# Design review: a nanobody against a DUF1858 domain-containing protein

The target is a DUF1858 domain-containing protein, possibly a single domain of a longer chain.

Target sequence: MKNTITKDMTFGELVQKYPTAAQVLALYGLHCIGCHIGIYETIEQGSKAHGLTDTQIKEMLEKLNQAV

Starting nanobody: DVQLVESGGGLVQPGGSLRLSCAASGRIDSNTVLGWFRQAPGKEREFVVAILEIGVTRDAVSLEGRFTISRDNAKNTVYLQINSLRPEDTAVYYCASIDVSEFPRSIRRGHADYWGQGTLVTVSS

A model of the two together, with the target as the first chain:
Amino acid sequence: MKNTITKDMTFGELVQKYPTAAQVLALYGLHCIGCHIGIYETIEQGSKAHGLTDTQIKEMLEKLNQAV
Amino acid sequence: DVQLVESGGGLVQPGGSLRLSCAASGRIDSNTVLGWFRQAPGKEREFVVAILEIGVTRDAVSLEGRFTISRDNAKNTVYLQINSLRPEDTAVYYCASIDVSEFPRSIRRGHADYWGQGTLVTVSS
Repeated sequence: MKNTITKDMTFGELVQKYPTAAQVLALYGLHCIGCHIGIYETIEQGSKAHGLTDTQIKEMLEKLNQAV
Repeated sequence: DVQLVESGGGLVQPGGSLRLSCAASGRIDSNTVLGWFRQAPGKEREFVVAILEIGVTRDAVSLEGRFTISRDNAKNTVYLQINSLRPEDTAVYYCASIDVSEFPRSIRRGHADYWGQGTLVTVSS
């Protein structure tokens, strides 16, 4: 079971530790980290602000953990 | 430019399975999403499933996991395994490529940057 990336991690932490995460984020419409998405926001906070549902956030986190 | 050539369509019975192939060529990089859309008679083209070069996939929720995409990066070929076929799956299946930044719009609007010519899947009733 791989649960390295959680909803409470910030976008800054995520992309610094796992550069490939940017591609997965873009697949869900979350692109331009540091531009339109705050690097200090948690994955949950930023994703909700950009219109993702809780179900979509859960799915995205699963895909992120598959990619690392 | 990207060129896409689908194959593997045909006539199948309900409950059967089919494997479609799409050979891709041209400018393909890590930001290129390859995937499948379909268009049933009288309906709009709809998203089925897509895959990144890194192997991460996203599929349409309405298809309930019956459609599985895989990718052979050495051959630039994607495959669509369609299981438990139903008459409602009768459609022309299109291979497509999309820049990842445009992908969310592709799901809602059936848009892609490049399309294949399509391959027909007919499920008998």

The site centres on a target helix carrying Gln23, Val24, Ala26, Leu27 and Tyr28, and extends to Gly29 and His31 in the following loop and Lys63 on another helix. The starting binder meets it with Leu52, Val56, Thr57 and Arg58 from CDR2, and Val100, Phe103 and Pro104 from CDR3. Numbering is sequential along each chain.

All structures and binding outcomes here are computed predictions, not measurements. Each variant is built on and compared with the baseline, the best design so far.

## Arginine 58 to leucine

For the arginine 58 to leucine variant, the predicted strength of binding shrinks. Binder Arg58 hydrogen-bonds to the backbone of target Leu27 and rests against Tyr28. Leucine's side chain cannot donate that bond, a likely reason for the loss, though the variant has no reliable pose to inspect.

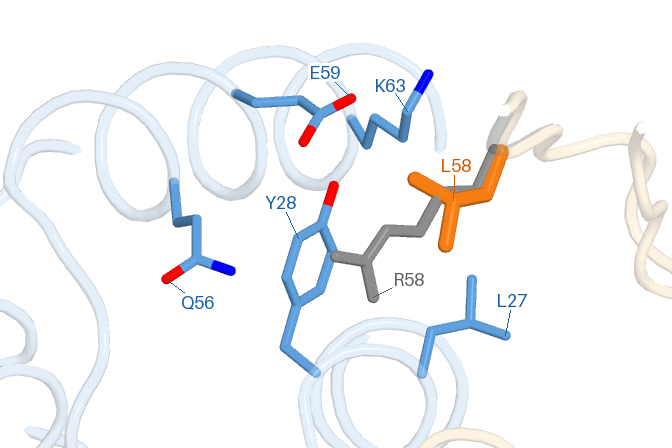
Arginine 58 to leucine near target Leu27 and Tyr28, with the old side chain gray, the new one orange and target residues blue. These views use one predicted model apiece and draw its polar contacts as dashes; the text goes by what most predictions agree on, which may be fewer bonds.

## Asparagine 31 to tyrosine, leucine 52 to arginine

Tyrosine 31 with arginine 52 greatly weakens the predicted interaction. In the baseline, binder Asn31 only grazes target Gln23, while binder Leu52 lies against target Gln23 and Leu27. A long, charged side chain may suit that partly hydrophobic spot poorly, but the variant's placement is uncertain and neither replacement is isolated.

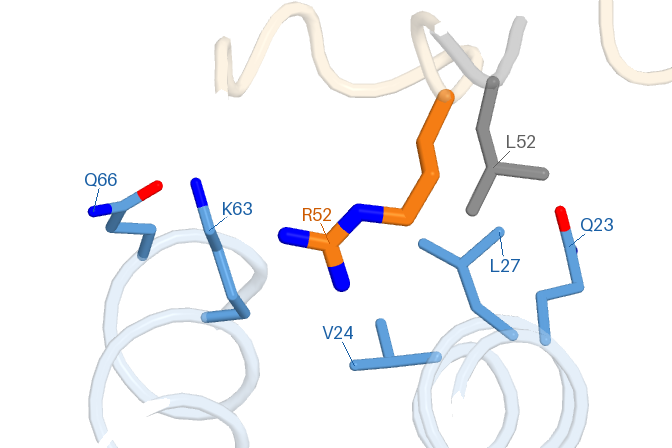
Leucine 52 to arginine, overlaid on the earlier pose, near target Gln23, Val24 and Leu27.

## Phenylalanine 103 to tryptophan

Summary for phenylalanine 103 to tryptophan: a predicted setback. Binder Phe103 makes a hydrophobic contact with target Leu27, and with tryptophan the complex is no longer modelled with confidence. The larger ring system may need more room than is available.

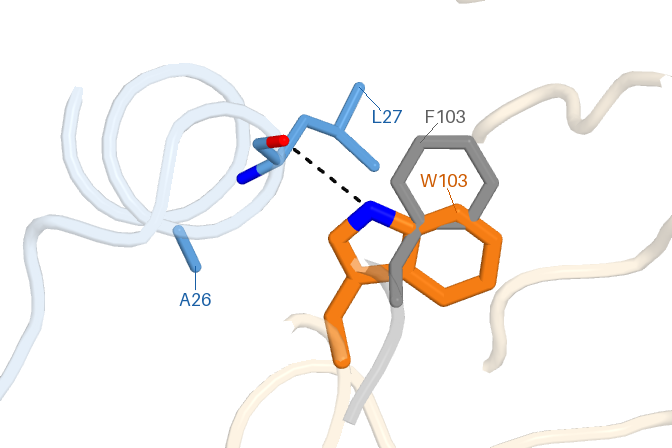
Phenylalanine 103 to tryptophan beside target Ala26 and Leu27.

## Isoleucine 54 to valine, arginine 58 to phenylalanine

With valine 54 and phenylalanine 58, computed binding strength falls. Binder Ile54 has only marginal contact with target Thr20, Gln23, Val24 and Ala67. Losing the bond from binder Arg58 to the target backbone is the more obvious chemical cost, but paired replacements and an unresolved pose leave the cause open.

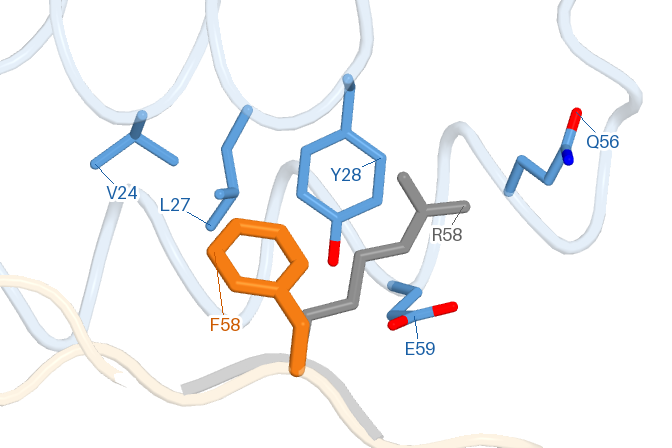
Arginine 58 to phenylalanine, overlaid on the earlier pose, near target Leu27 and Tyr28.

## Valine 56 to glutamine, valine 100 to phenylalanine

The thing to know about glutamine 56 with phenylalanine 100 is that the pair sharply weakens the modelled interaction. Binder Val56 sits against target Val24 and Lys63, and binder Val100 against target Ala26. One compact hydrophobic side chain becomes polar and the other bulky, and no dependable pose results. Either could be responsible.

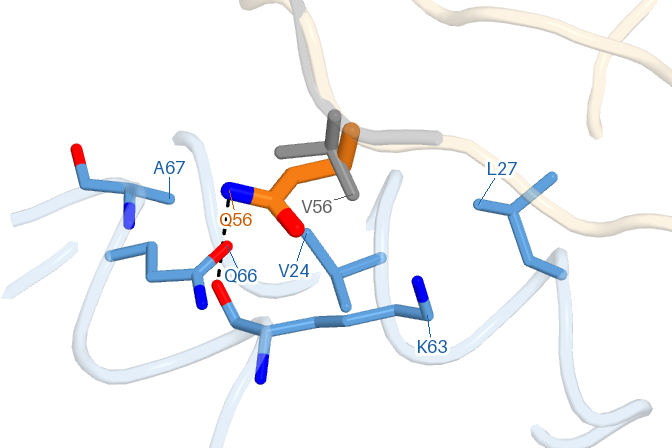
Valine 56 to glutamine near target Val24, Leu27 and Lys63.

## Serine 30 to histidine, proline 104 to asparagine

Histidine 30 with asparagine 104 is a predicted improvement. Binder Ser30 hardly reaches target Gln23, whereas histidine packs against it. Binder Asn104 keeps proline's contact with target Gly29 and adds a hydrogen bond to the backbone of target Tyr28, which proline cannot donate. Either gain may matter, and both replacements enter the baseline.

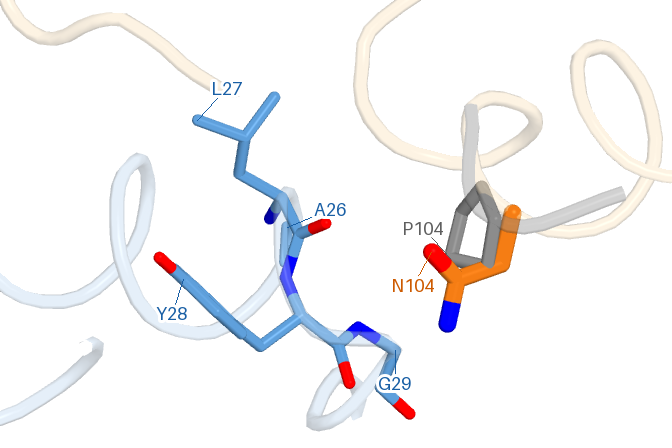
Proline 104 to asparagine beside target Tyr28 and Gly29.

## Serine 101 to glutamine, phenylalanine 103 to valine

For the variant with glutamine 101 and valine 103, expected binding strength shrinks. In the baseline, binder Ser101 just brushes target His31, and binder Phe103 covers target Leu27. Valine may be too short to keep that contact, but the pose is uncertain and glutamine could contribute.

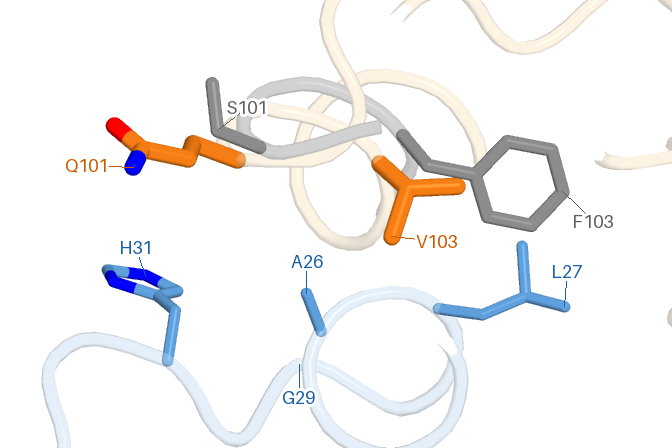
Serine 101 to glutamine and phenylalanine 103 to valine near target Leu27 and His31.

## Valine 100 to phenylalanine

On its own, valine 100 to phenylalanine greatly weakens the predicted interaction. Binder Val100 touches target Ala26 and Leu27 in this baseline, and the variant cannot be placed reliably. The ring seems hard to accommodate among the present neighbouring side chains.

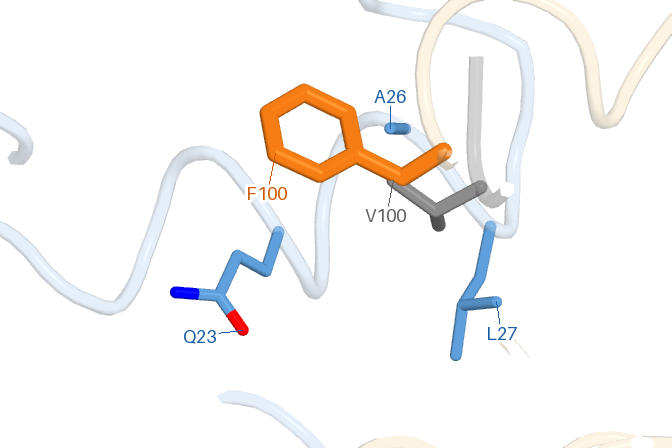
Valine 100 to phenylalanine near target Gln23, Ala26 and Leu27.

## Arginine 58 to phenylalanine

Summary for arginine 58 to phenylalanine alone: a large computed setback. Binder Arg58 lies along target Leu27 and Tyr28 while bonding to the Leu27 backbone. Phenylalanine offers packing surface without a donor, and the lack of a credible pose suggests that this is insufficient.

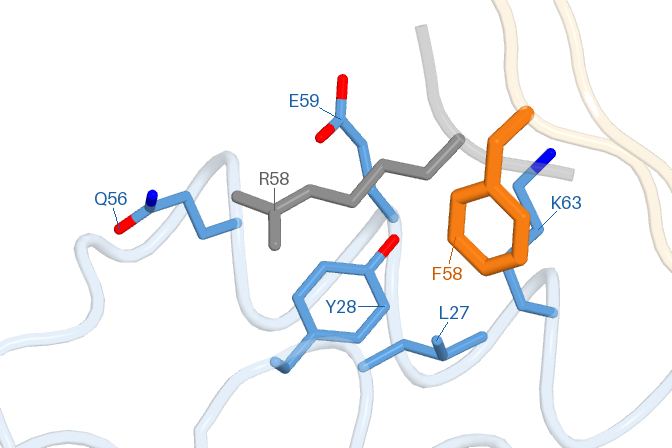
Arginine 58 to phenylalanine near target Leu27, Tyr28 and Glu59.

## Arginine 58 to methionine

With methionine at position 58, predicted binding strength drops. Methionine mimics arginine's flexible stem, which could suit target Leu27 and Tyr28, yet the binder's placement becomes uncertain. This points to arginine's charged, hydrogen-bonding tip as the important part.

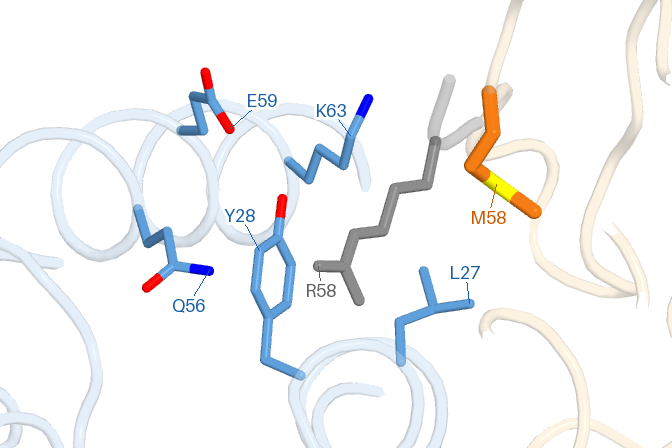
Arginine 58 to methionine near target Leu27, Tyr28 and Glu59.

## Leucine 52 to valine

The thing to know about leucine 52 to valine is that it strengthens the predicted interaction. Binder Val52 keeps leucine's contacts with target Gln23 and Leu27, and the changes appear around it. Target Gln23 gains hydrogen bonds with binder Glu53, through both backbone and side chain, and with the backbone of binder Ile54. The shorter side chain plausibly lets CDR2 settle against the helix.

In exchange, binder Thr57 loses its side-chain bond to target Lys63, binder Val100 its packing on target Leu27, and binder Asn104 its bond to target Tyr28. Val52 joins the baseline.

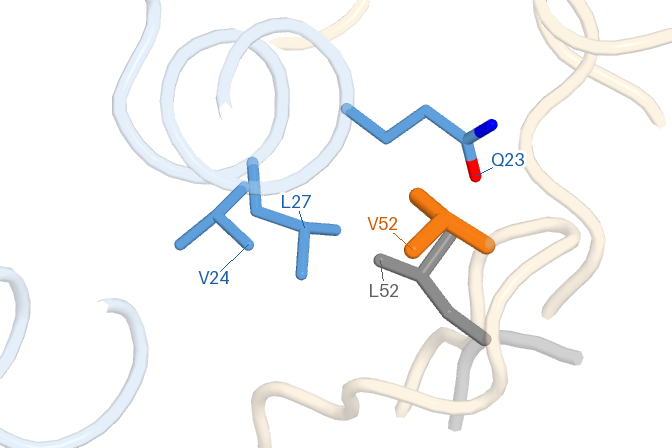
Leucine 52 to valine beside target Gln23, Val24 and Leu27.

## Arginine 58 to glycine, phenylalanine 103 to valine

Glycine 58 with valine 103 is a large predicted setback. Binder Arg58 and Phe103 both contact target Leu27, so removing one side chain and shortening the other probably uncovers it. No trustworthy pose remains, and the effects cannot be separated.

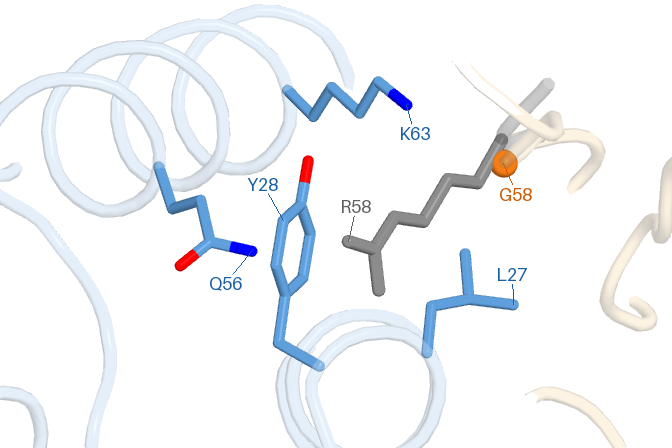
Arginine 58 to glycine near target Leu27 and Tyr28.

## Asparagine 104 to phenylalanine

For the asparagine 104 to phenylalanine variant, modelled binding strength shrinks sharply. Binder Asn104 now only skims target Tyr28 and Gly29, while phenylalanine packs against Gly29. The contacts do not explain the loss.

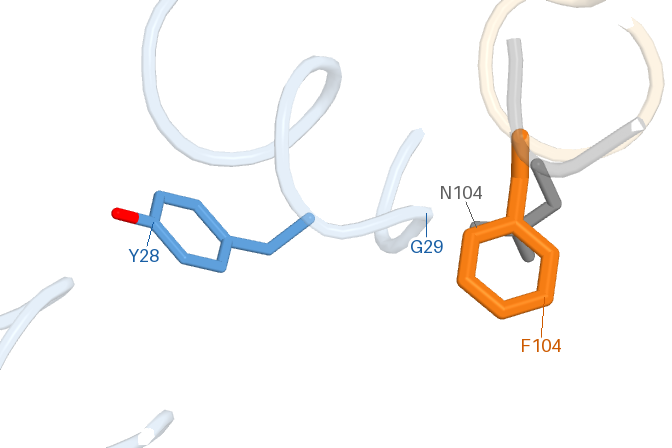
Asparagine 104 to phenylalanine beside target Tyr28 and Gly29.

## Glutamate 53 to methionine, serine 101 to glutamine

Together, methionine 53 and glutamine 101 weaken the computed interaction. Binder Met53 keeps the backbone hydrogen bond to target Gln23 but loses the one made by glutamate's side chain. Binder Gln101 retains serine's packing on target His31 and adds a backbone hydrogen bond there. The loss at Gln23 may outweigh that gain, though neither replacement is tested alone.

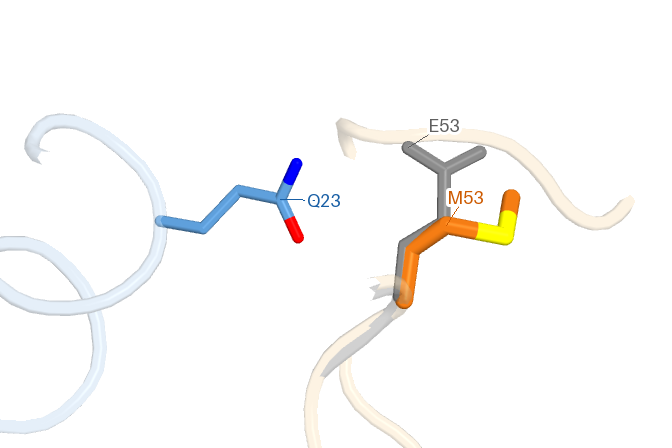
Glutamate 53 to methionine beside target Gln23.

## Valine 52 to glycine

Summary for valine 52 to glycine: a severe predicted setback. Glycine has no side chain to replace valine's contacts with target Gln23 and Leu27, and it may loosen CDR2. The pose becomes unreliable, suggesting that a smaller residue helps only while it still fills the space.

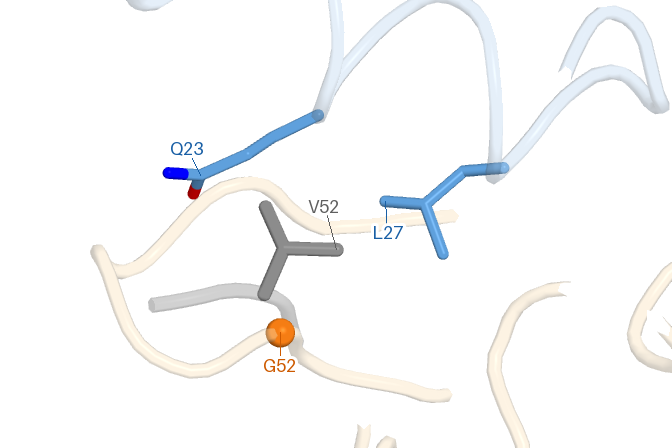
Valine 52 to glycine beside target Gln23 and Leu27.

## Phenylalanine 103 to methionine

For the phenylalanine 103 to methionine variant, the predicted strength of binding grows. Both side chains rest on target Leu27, so the contacts alone do not account for the gain. Flexible methionine may fit around the leucine better than a rigid ring, while reaching farther than valine. Met103 is carried into the baseline.

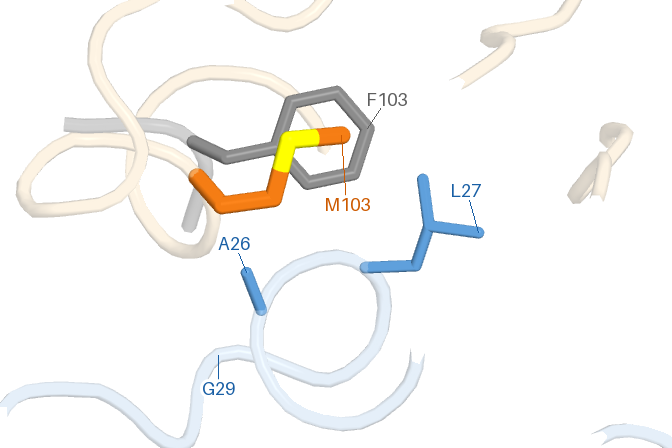
Phenylalanine 103 to methionine near target Ala26, Leu27 and Gly29.

## Valine 100 to phenylalanine, alongside Val52 and Met103

In this baseline, valine 100 to phenylalanine leaves the predicted interaction about the same. Binder Phe100 keeps valine's contact with target Ala26 and reaches Gln23, while binder Met103 also picks up target Ala26. The slimmer residues at binder positions 52 and 103 may make room for a ring that was costly before. With no clear benefit, the baseline keeps Val100.

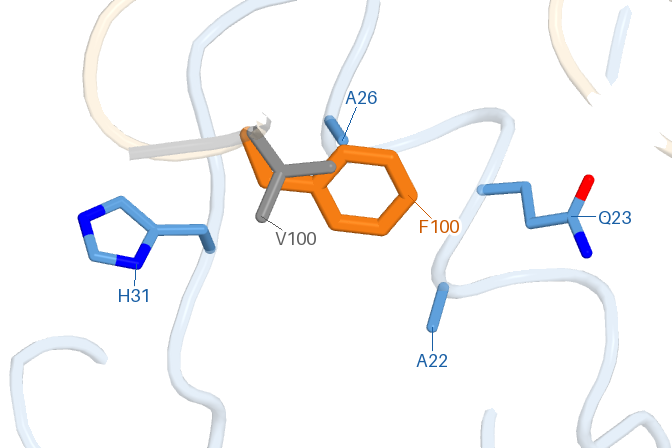
Valine 100 to phenylalanine near target Ala22, Gln23, Ala26 and His31.

## Arginine 58 to phenylalanine, alongside Val52 and Met103

Arginine 58 to phenylalanine is again a large computed setback. Binder Arg58 still bonds to the backbone of target Leu27 and lies against Leu27 and Tyr28, and the variant finds no convincing pose. The need for that chemistry appears to survive the changes elsewhere.

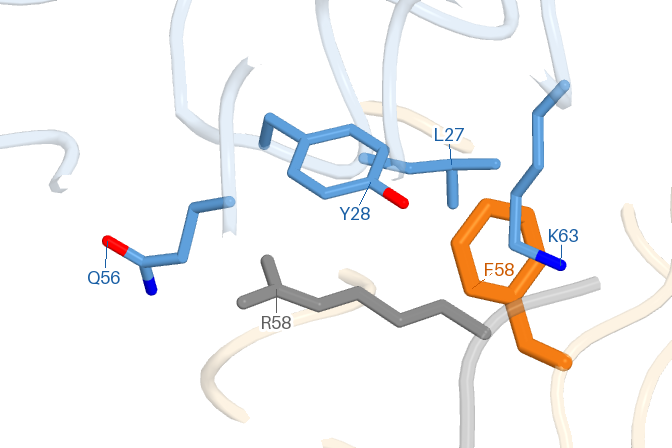
Arginine 58 to phenylalanine near target Leu27, Tyr28 and Lys63.

## Threonine 57 to tyrosine

With tyrosine replacing threonine 57, expected binding strength falls steeply. Binder Thr57 holds target Lys63 through a backbone hydrogen bond, which tyrosine could in principle keep. Its bulk or lack of beta branching may disturb the local backbone, but the pose is too uncertain to tell.

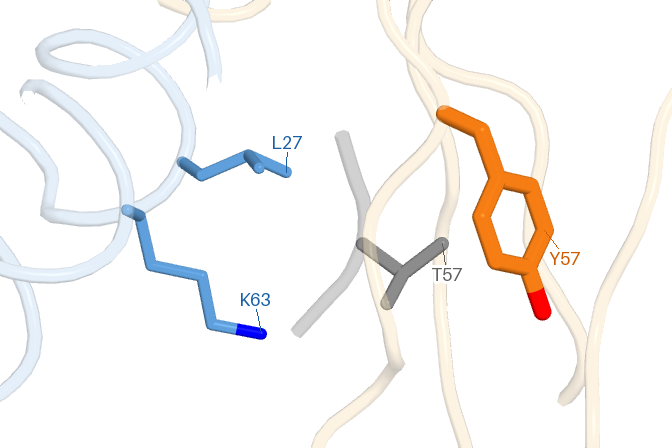
Threonine 57 to tyrosine, overlaid on the earlier pose, near target Leu27 and Lys63.

## The resulting design

The best design combines serine 30 to histidine, leucine 52 to valine, phenylalanine 103 to methionine and proline 104 to asparagine. It is predicted to bind far better than the starting nanobody, with moderate confidence in the modelled interface.

Final sequence: DVQLVESGGGLVQPGGSLRLSCAASGRIDHNTVLGWFRQAPGKEREFVVAIVEIGVTRDAVSLEGRFTISRDNAKNTVYLQINSLRPEDTAVYYCASIDVSEMNRSIRRGHADYWGQGTLVTVSS

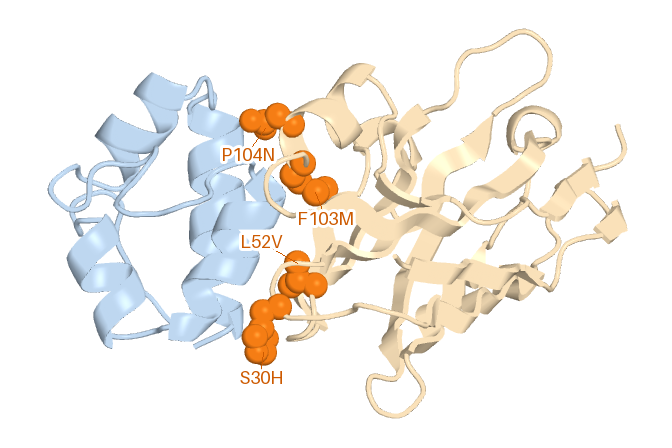
The whole final complex, with the target pale blue, the binder pale orange and side chains that differ from the start as orange spheres.

## What this target wants from a binder

The predictions favor modestly sized hydrophobic side chains around target Leu27, supplied by binder Val52, Val56 and Met103, with binder Val100 on target Ala26. CDR2 hydrogen bonds frame this patch: binder Arg58 to the backbone of target Leu27, binder Glu53 and the Ile54 backbone to target Gln23, and the binder's Thr57 backbone to target Lys63. Arg58 has the most consistent support, since every variant lacking it fares worse. Binder His30 and Asn104 are favored as a pair.

The predictions argue against hydrophobic substitutes at binder position 58, glycine at 52, tyrosine at 57, tryptophan at 103 and phenylalanine at 104. Arginine at 52, methionine at 53, glutamine at 56 and valine at 103 are suspect, though only from paired replacements. Phenylalanine at 100 is neutral at best, and its cost depends on the rest of the binder.